User: How can a binder cover exposed hydrophobic side chains and pair with a strand's backbone while accommodating charges of both signs nearby? That is the problem at this site on a GDSL-type esterase/lipase family protein from Streptomyces mirabilis.

Target: MVRGEGRPAFRAGRSRPGGVEAVVVLLGLNDIGFSETDEQPTYKPAPVVEADELIDGYRELIRQARGRGLRAIGATLLPFGGSDHWGERAAKVSREVNGWILGAGEWDAVVDLNGVLADPEDPDRLRGVYDFGDHLHPNDAGYEVMAEEVAGCF

Starting nanobody: QVQLQESGGGLVQAGGSLRLSCTASGRTLSIITMGWFRQAPGKDREFVAAINWYGGTTDNAGSVKGRFTISRDNAKNTVYLQMNSLKPEDTAVYYCAASRGYRLRDPGFKVYWGQGTQVTVSS

The two are predicted to dock like this:
Amino acid sequence: MVRGEGRPAFRAGRSRPGGVEAVVVLLGLNDIGFSETDEQPTYKPAPVVEADELIDGYRELIRQARGRGLRAIGATLLPFGGSDHWGERAAKVSREVNGWILGAGEWDAVVDLNGVLADPEDPDRLRGVYDFGDHLHPNDAGYEVMAEEVAGCF
Amino acid sequence: QVQLQESGGGLVQAGGSLRLSCTASGRTLSIITMGWFRQAPGKDREFVAAINWYGGTTDNAGSVKGRFTISRDNAKNTVYLQMNSLKPEDTAVYYCAASRGYRLRDPGFKVYWGQGTQVTVSS
């Protein structure tokens, strides 16, 4: 297993043709700052992390992975509509970051976990069958689908 | 699984034009790059063109640059290869390719292939 900086990370695939190792970078919504509210309320407003700050962090992780000879696989941020973390600014940051993950071409591969887990009737929300119950965390079925999507890269 | 279906091949005279289509079906949400390779009898398969599905960035082999244009219709899960100013050396079976990797030529990621469509350019 290869850990990414500041978030859960896991080795998504190894021993595919050519013996290539990879790291999958998954950011939890808690890591982007608009969900870490009540633990540090005293010194500043709950800061909304800007999309550019997150993207710079991803770029550093990509550099670190490649410096170790690993492919860098980017995973889109999951839907979180209806959760305690939801708001217009958080939604805008998430969409901007996901647009960059999918379209900027800076990763070696991407997996669109947002699209796979989204409710087709309301794409901002986790589909009910994947939702732990808080509109934020996937349940076991959700995590299984995420693992299958990552494995499909190889 | 991802299935790719090509169409649009055929016989065309040198200097002519042809448009190939490739439609993806199955588990297509994580496909990020689609494109075309070609293979003449007795030769290695060679890269022709690719397009990034979300950003629209394209990459063309030098031998077809300026003559072939790759494009996409995301609503139809379809990529197109417009081939202009065709030459006899463009004669080949053209294969649609798709991957979750950004570069189709990266051996570290799986590439899904179509069955191929024959393009024959007569002099």

Reply: All structures and binding effects here are computed, not measured. Numbering runs sequentially along each chain, without an antibody scheme.

In the binder's CDR3 loop, Arg100, Tyr102 and Lys110 pair their backbones with target Val110, Asp108 and Cys153, while Phe109 lies against a patch around target Ile73. CDR1 and CDR2 add further contacts.

User: Is complex formation favoured or disfavoured by Arg27Lys/Leu29Trp/Asn52Thr?

Reply: Strongly disfavoured, the prediction says. In CDR1, Arg27 originally forms a salt bridge with target Glu149 and Leu29 rests on target Val116; binder Asn52 has no stable contact. Lysine's shorter reach or tryptophan's bulk may hurt, but this candidate cannot be placed reliably.

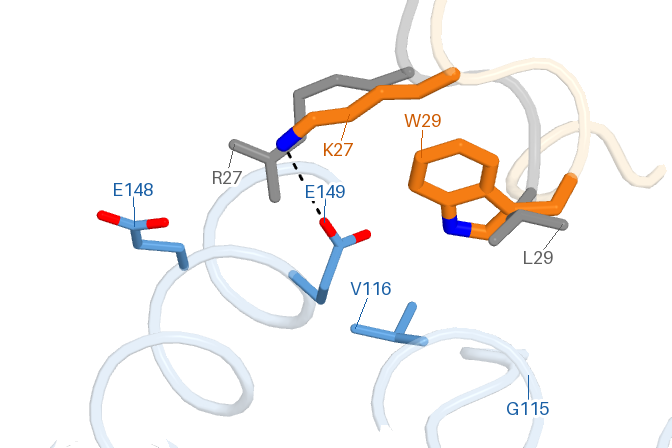
Leu29Trp and Arg27Lys near target Val116 and Glu149, with old side chains gray, new ones orange and target residues blue. The close-ups each come from a single predicted structure, whose polar contacts are dashed; only those that persist from model to model count as bonds in the text.

User: Does Tyr54Arg/Gly55Ile improve complementarity at the interface?

Reply: No, predicted binding worsens greatly, with no dependable pose. In CDR2, Tyr54 covers target Leu102 and Gly55 grazes target Gly103. Trading an aromatic ring for a charge beside leucine is a plausible cost.

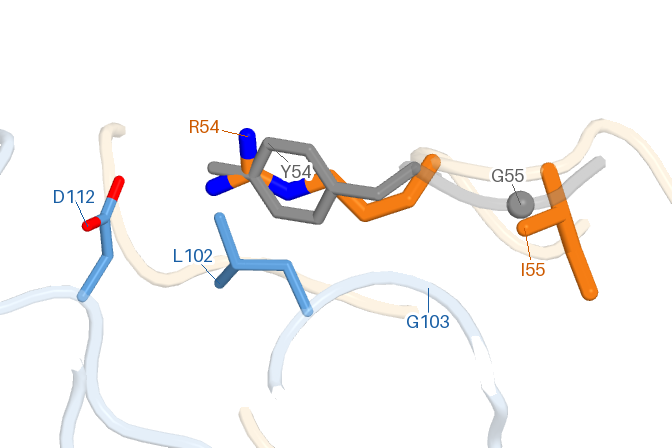
Tyr54Arg and Gly55Ile beside target Leu102 and Gly103.

User: True or false: with Asn52Tyr/Tyr102Phe/Gly108Val/Phe109Leu, the binder no longer matches the best design so far.

Reply: True, it is predicted to bind far less well. The binder loses the hydroxyl of Tyr102, a residue beside target Gly105, and the Phe109 ring that covers target Ile73, Ala109 and Phe154. Leucine may underfill that patch, although no trustworthy pose confirms it.

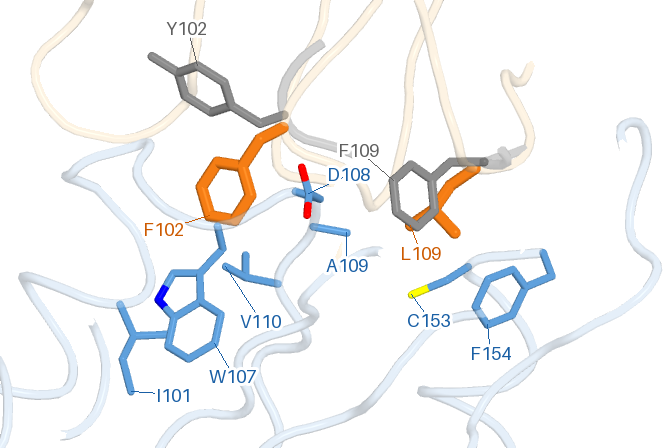
Phe109Leu and Tyr102Phe overlaid on the earlier pose, near target Trp107, Asp108 and Phe154.

User: How would you describe the impact of Leu29Ser/Gly108Asp on binding?

Reply: Negative, by prediction. The binder docks differently: Ser29 brushes target Arg95, and binder position 108 moves from near target Arg71 towards Pro120 and Arg127. Losing leucine's hydrophobic contact with target Val116 may loosen the original arrangement.

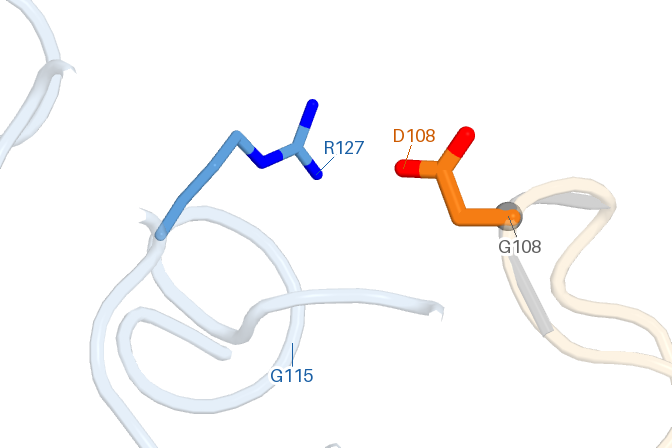
Gly108Asp near target Gly115 and Arg127, with the old binder overlaid on the new pose.

User: What does Leu29Phe/Arg100Trp/Gly101Glu/Tyr112Trp do to affinity?

Reply: It sharply reduces predicted affinity. Binder Trp100 keeps the backbone pairing and reaches target Ile73, but gives up arginine's salt bridge to target Glu149. Binder Glu101 replaces Asp106 as the partner of target Arg71, and Tyr102 loses its backbone bond to target Asp108. Phe29 still meets target Val116, while binder Trp112 stays peripheral. The new packing apparently cannot repay the lost polar bonds.

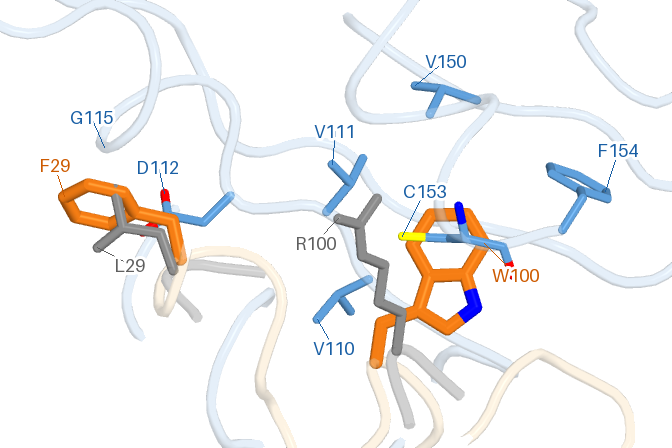
Arg100Trp and Leu29Phe with target Val110, Gly115 and Cys153.

User: If we make Gly101Trp/Pro107Gln, do we lose affinity?

Reply: Yes, computed affinity falls steeply, and no convincing complex emerges. Binder Gly101 sits by target Asp108 and Ala109, where an indole may not fit. Pro107 only skims the target, but replacing it could relax CDR3.

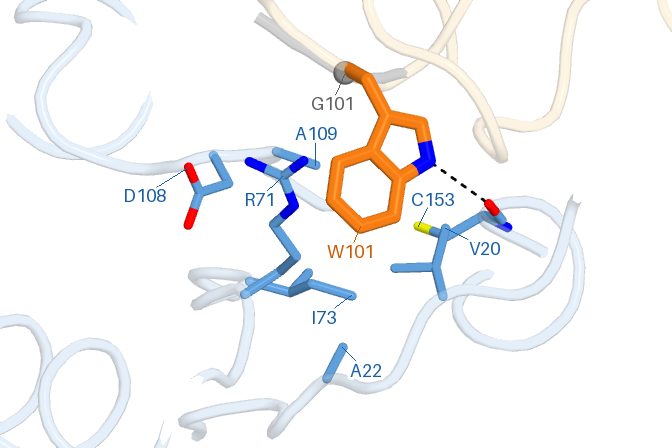
Gly101Trp among target Arg71, Ile73, Asp108 and Ala109.

User: Is complex formation favoured or disfavoured by Tyr54Asn/Gly55Gln/Phe109Gln?

Reply: Heavily disfavoured in the model. Polar amides replace the rings that cover target Leu102 and the Ile73 patch, probably sacrificing hydrophobic burial. The new contacts are too uncertain to describe.

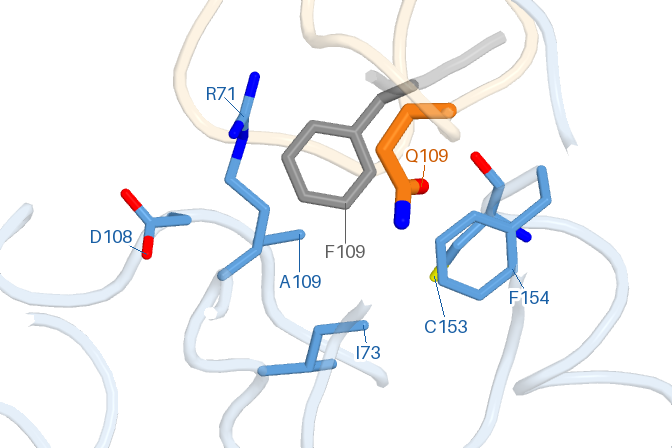
Phe109Gln overlaid on the earlier pose, near target Ile73, Cys153 and Phe154.

User: Does Ile32Val/Gly55Arg/Tyr102Met/Phe109Tyr improve complementarity?

Reply: No, modelled binding is much worse, and the pose is unresolved. Valine offers less surface to target Val110 than isoleucine, and binder Tyr109 would bring a hydroxyl to a largely nonpolar patch. Neither effect is separable from the other substitutions.

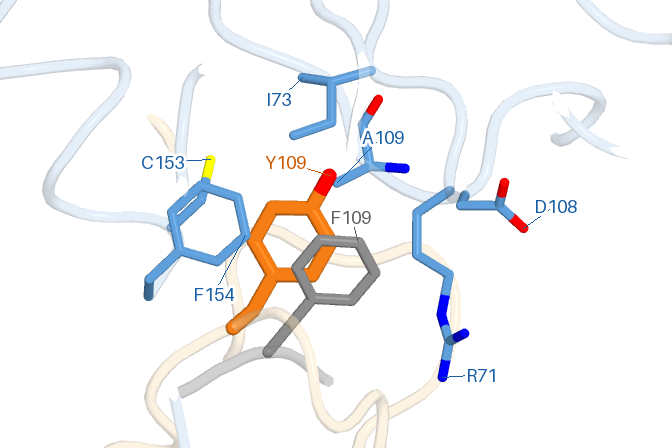
Phe109Tyr overlaid on the earlier pose, near target Ile73, Ala109 and Phe154.

User: True or false: Ser30Trp/Ile32Met/Gly55Gln/Arg100Phe weakens binding.

Reply: True, and severely, according to the prediction. Binder Ser30 and Arg100 both bond to target Glu149, and large aromatic rings seem poor replacements beside a carboxylate. This candidate finds no credible pose, so the starting nanobody remains the best design so far.

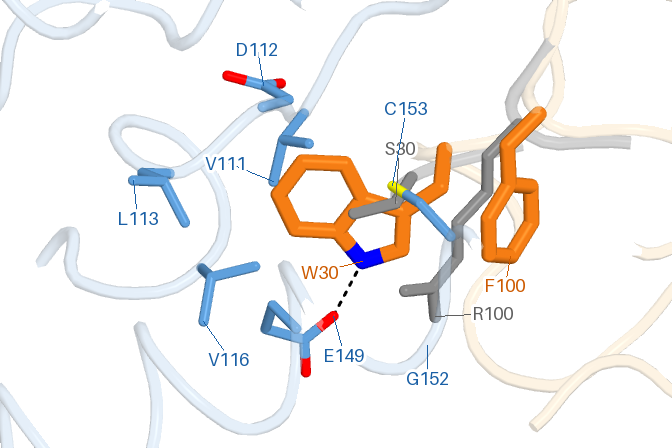
Arg100Phe and Ser30Trp near target Asp112, Glu149 and Cys153.

User: How would you describe the impact of Leu29Phe/Ile32Pro/Gly55Asn?

Reply: Positive, by prediction, so all three carry forward. Binder Asn55 hydrogen-bonds to the backbone of target Gly103, which glycine only grazes. Pro32 retains the contact with target Val110, while Phe29 touches target Val116 more lightly than leucine does. Binder Arg100 and Tyr112 also gain bonds to the backbone of target Gly152. The added hydrogen bonds may explain the gain, perhaps helped by proline stiffening CDR1.

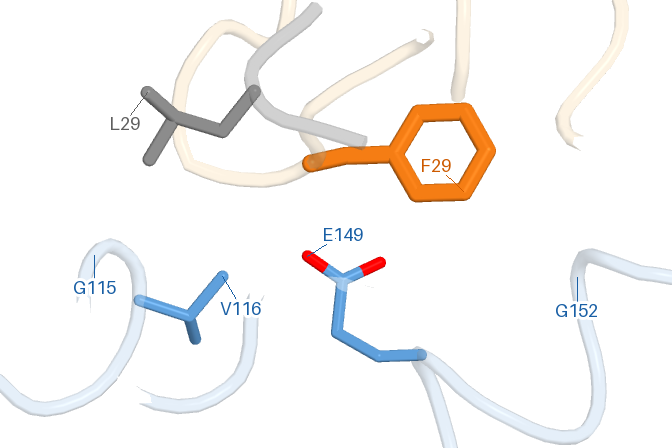
Leu29Phe near target Val116 and Glu149.

User: What does Phe29Tyr/Tyr54Phe/Pro107Ser/Gly108Leu do to that design's affinity?

Reply: It lowers the expected affinity. Tyr29 settles against target Val116, Phe54 still covers target Leu102, and binder Ser107 makes no lasting contact. Leu108 leans on target Arg71, which loses its salt bridge to binder Asp106. Leaving that charge with a nonpolar neighbour may be the cost.

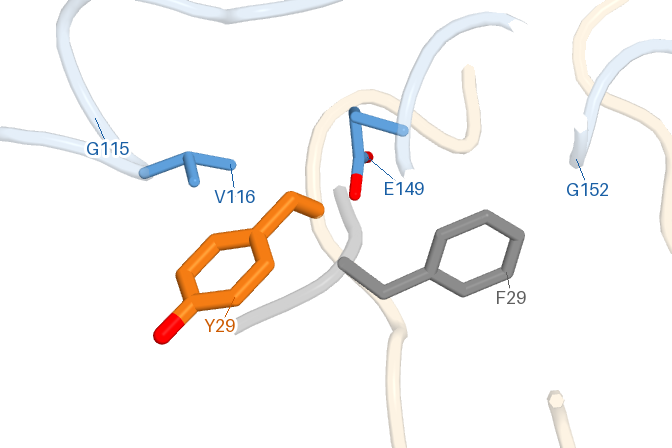
Phe29Tyr near target Gly115, Val116 and Glu149.

User: If we make Phe29Ser/Asn55Val/Leu104Ile/Gly108Asp, do we lose affinity?

Reply: Yes, predicted affinity drops a long way. Binder Asp108 gains a salt bridge to target Arg71, but Val55 cannot make asparagine's hydrogen bond to target Gly103. Binder Ser29 makes only glancing contact, and Ile104 nothing steady. The lost bond may contribute, though the contacts hardly explain so large a drop.

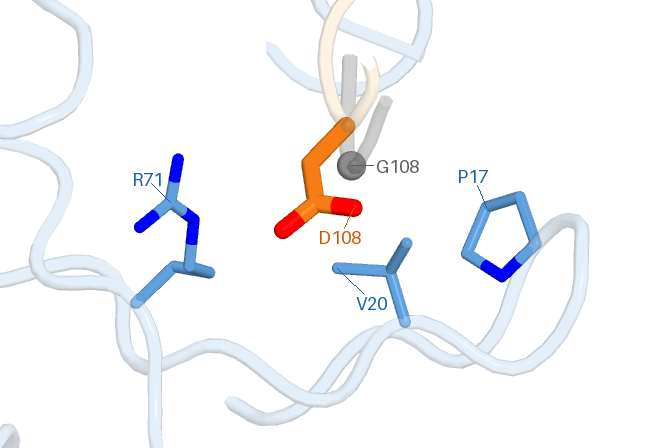
Gly108Asp near target Pro17, Val20 and Arg71.

User: Is complex formation favoured or disfavoured by Pro32Ile/Asn55Gly/Arg103Asn?

Reply: Disfavoured, as computed. Ile32 meets target Val110 as proline does, and binder position 103 has no stable contact either way. Gly55 forfeits the bond to target Gly103, a plausible cause, even though Tyr102 gains contact with target Trp107.

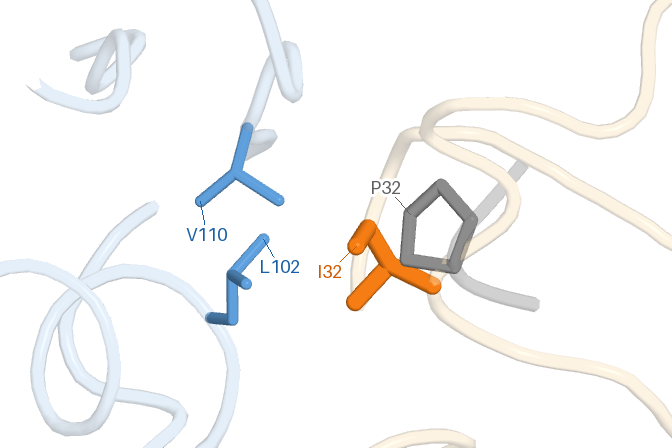
Pro32Ile beside target Leu102 and Val110.

User: Does Thr33Ala/Gly108Glu improve complementarity?

Reply: Yes, predicted binding improves, making this the best design so far. Binder Glu108 lies along target Arg71 and takes over its salt bridge from binder Asp106. Tyr102 gains contacts with target Trp107 and the Ile101 backbone, although Arg100 loses its backbone pairing with target Val110 and Lys110 its packing against target Phe154. The new charge pair probably helps, but aspartate forms it too in a much poorer candidate. Binder Ala33, though out of contact, could act indirectly.

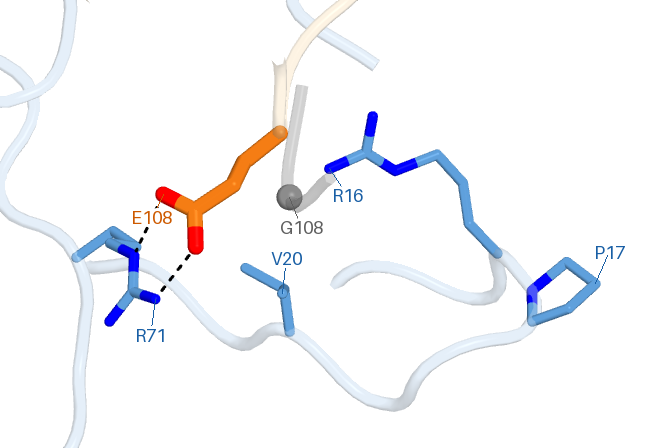
Gly108Glu near target Arg16, Val20 and Arg71.

User: True or false: with Arg27Ile/Pro32Lys/Glu108Phe, binding falls below the best design so far.

Reply: True, far below in the prediction, with no reliable pose. The substitutions remove salt bridges to target Glu149 and Arg71 and put a charge where proline meets target Val110. Any of these could hurt.

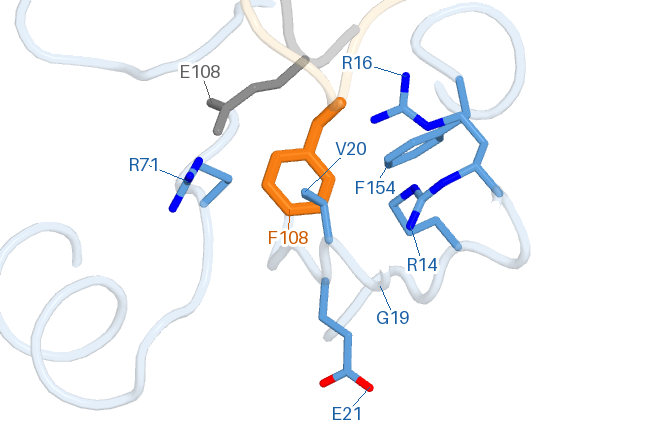
Glu108Phe overlaid on the earlier pose, near target Arg16, Val20 and Arg71.

User: How would you describe the impact of Arg27Phe/Tyr54Asn/Gly101Leu/Phe109Met?

Reply: Strongly negative, the model suggests. Arg27's salt bridge to target Glu149 goes, as do the rings covering target Leu102 and Ile73, and leucine may crowd the space by target Ala109. With the docking uncertain, these remain inferences.

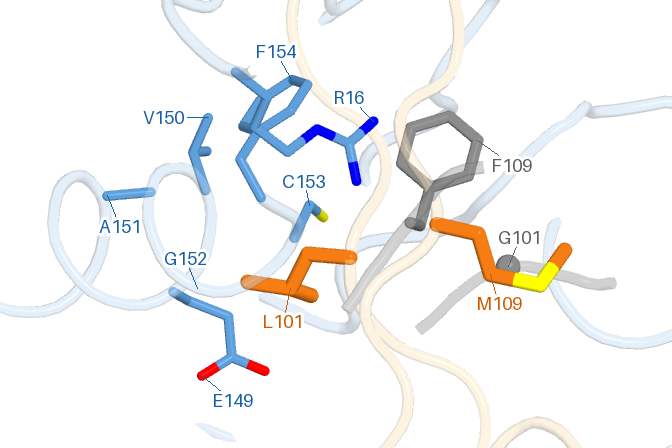
Phe109Met and Gly101Leu overlaid on the earlier pose, with target Glu149, Cys153 and Phe154.

User: What does Arg27Ser/Tyr102Leu/Pro107Leu/Val111Thr do to affinity?

Reply: It raises predicted affinity, and all four are kept. Binder Leu102 nestles against target Gly105, Trp107 and Val110, preserving the backbone bond to target Asp108, and Arg100 regains its pairing with target Val110. Binder Leu107 and Thr111 remain off the interface. Better backbone alignment may outweigh the costs: binder positions 27 and 30 lose their bonds to target Glu149, and binder Arg103 nears the like charges of target Arg66 and Arg71.

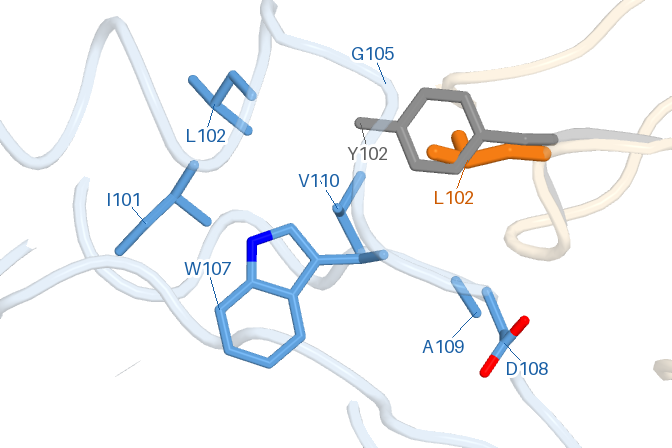
Tyr102Leu among target Gly105, Trp107, Asp108 and Val110.

User: Which design is best overall?

Reply: That last candidate, predicted to bind far better than the start: QVQLQESGGGLVQAGGSLRLSCTASGSTFSIPAMGWFRQAPGKDREFVAAINWYNGTTDNAGSVKGRFTISRDNAKNTVYLQMNSLKPEDTAVYYCAASRGLRLRDLEFKTYWGQGTQVTVSS

It carries Arg27Ser/Leu29Phe/Ile32Pro/Thr33Ala/Gly55Asn/Tyr102Leu/Pro107Leu/Gly108Glu/Val111Thr.

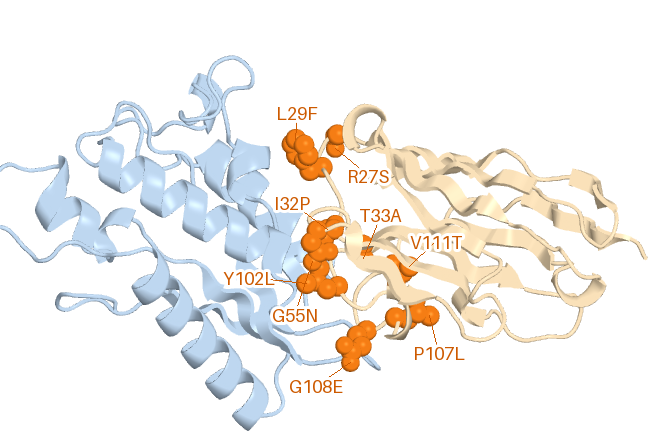
The final complex, with the target pale blue, the binder pale orange and side chains that differ from the start as orange spheres.

User: What does this target want from a binder?

Reply: The predictions favour a CDR3 whose positions 100, 102 and 110 pair with the target's backbone. Around that frame, they favour Arg100 against target Glu149, a hydrophobic side chain such as leucine at binder 102, Glu108 against target Arg71, and Phe109 on the target's Ile73 patch. From the other loops, Pro32 meets target Val110, Tyr54 covers target Leu102, and Asn55 bonds to the backbone of target Gly103. Arg27's salt bridge appears dispensable.

Because substitutions always come in groups, each preference is an inference. With that caution, the predictions argue against enlarging binder Gly101, making Arg100 aromatic, removing the ring at binder 54, or replacing Phe109, even with tyrosine.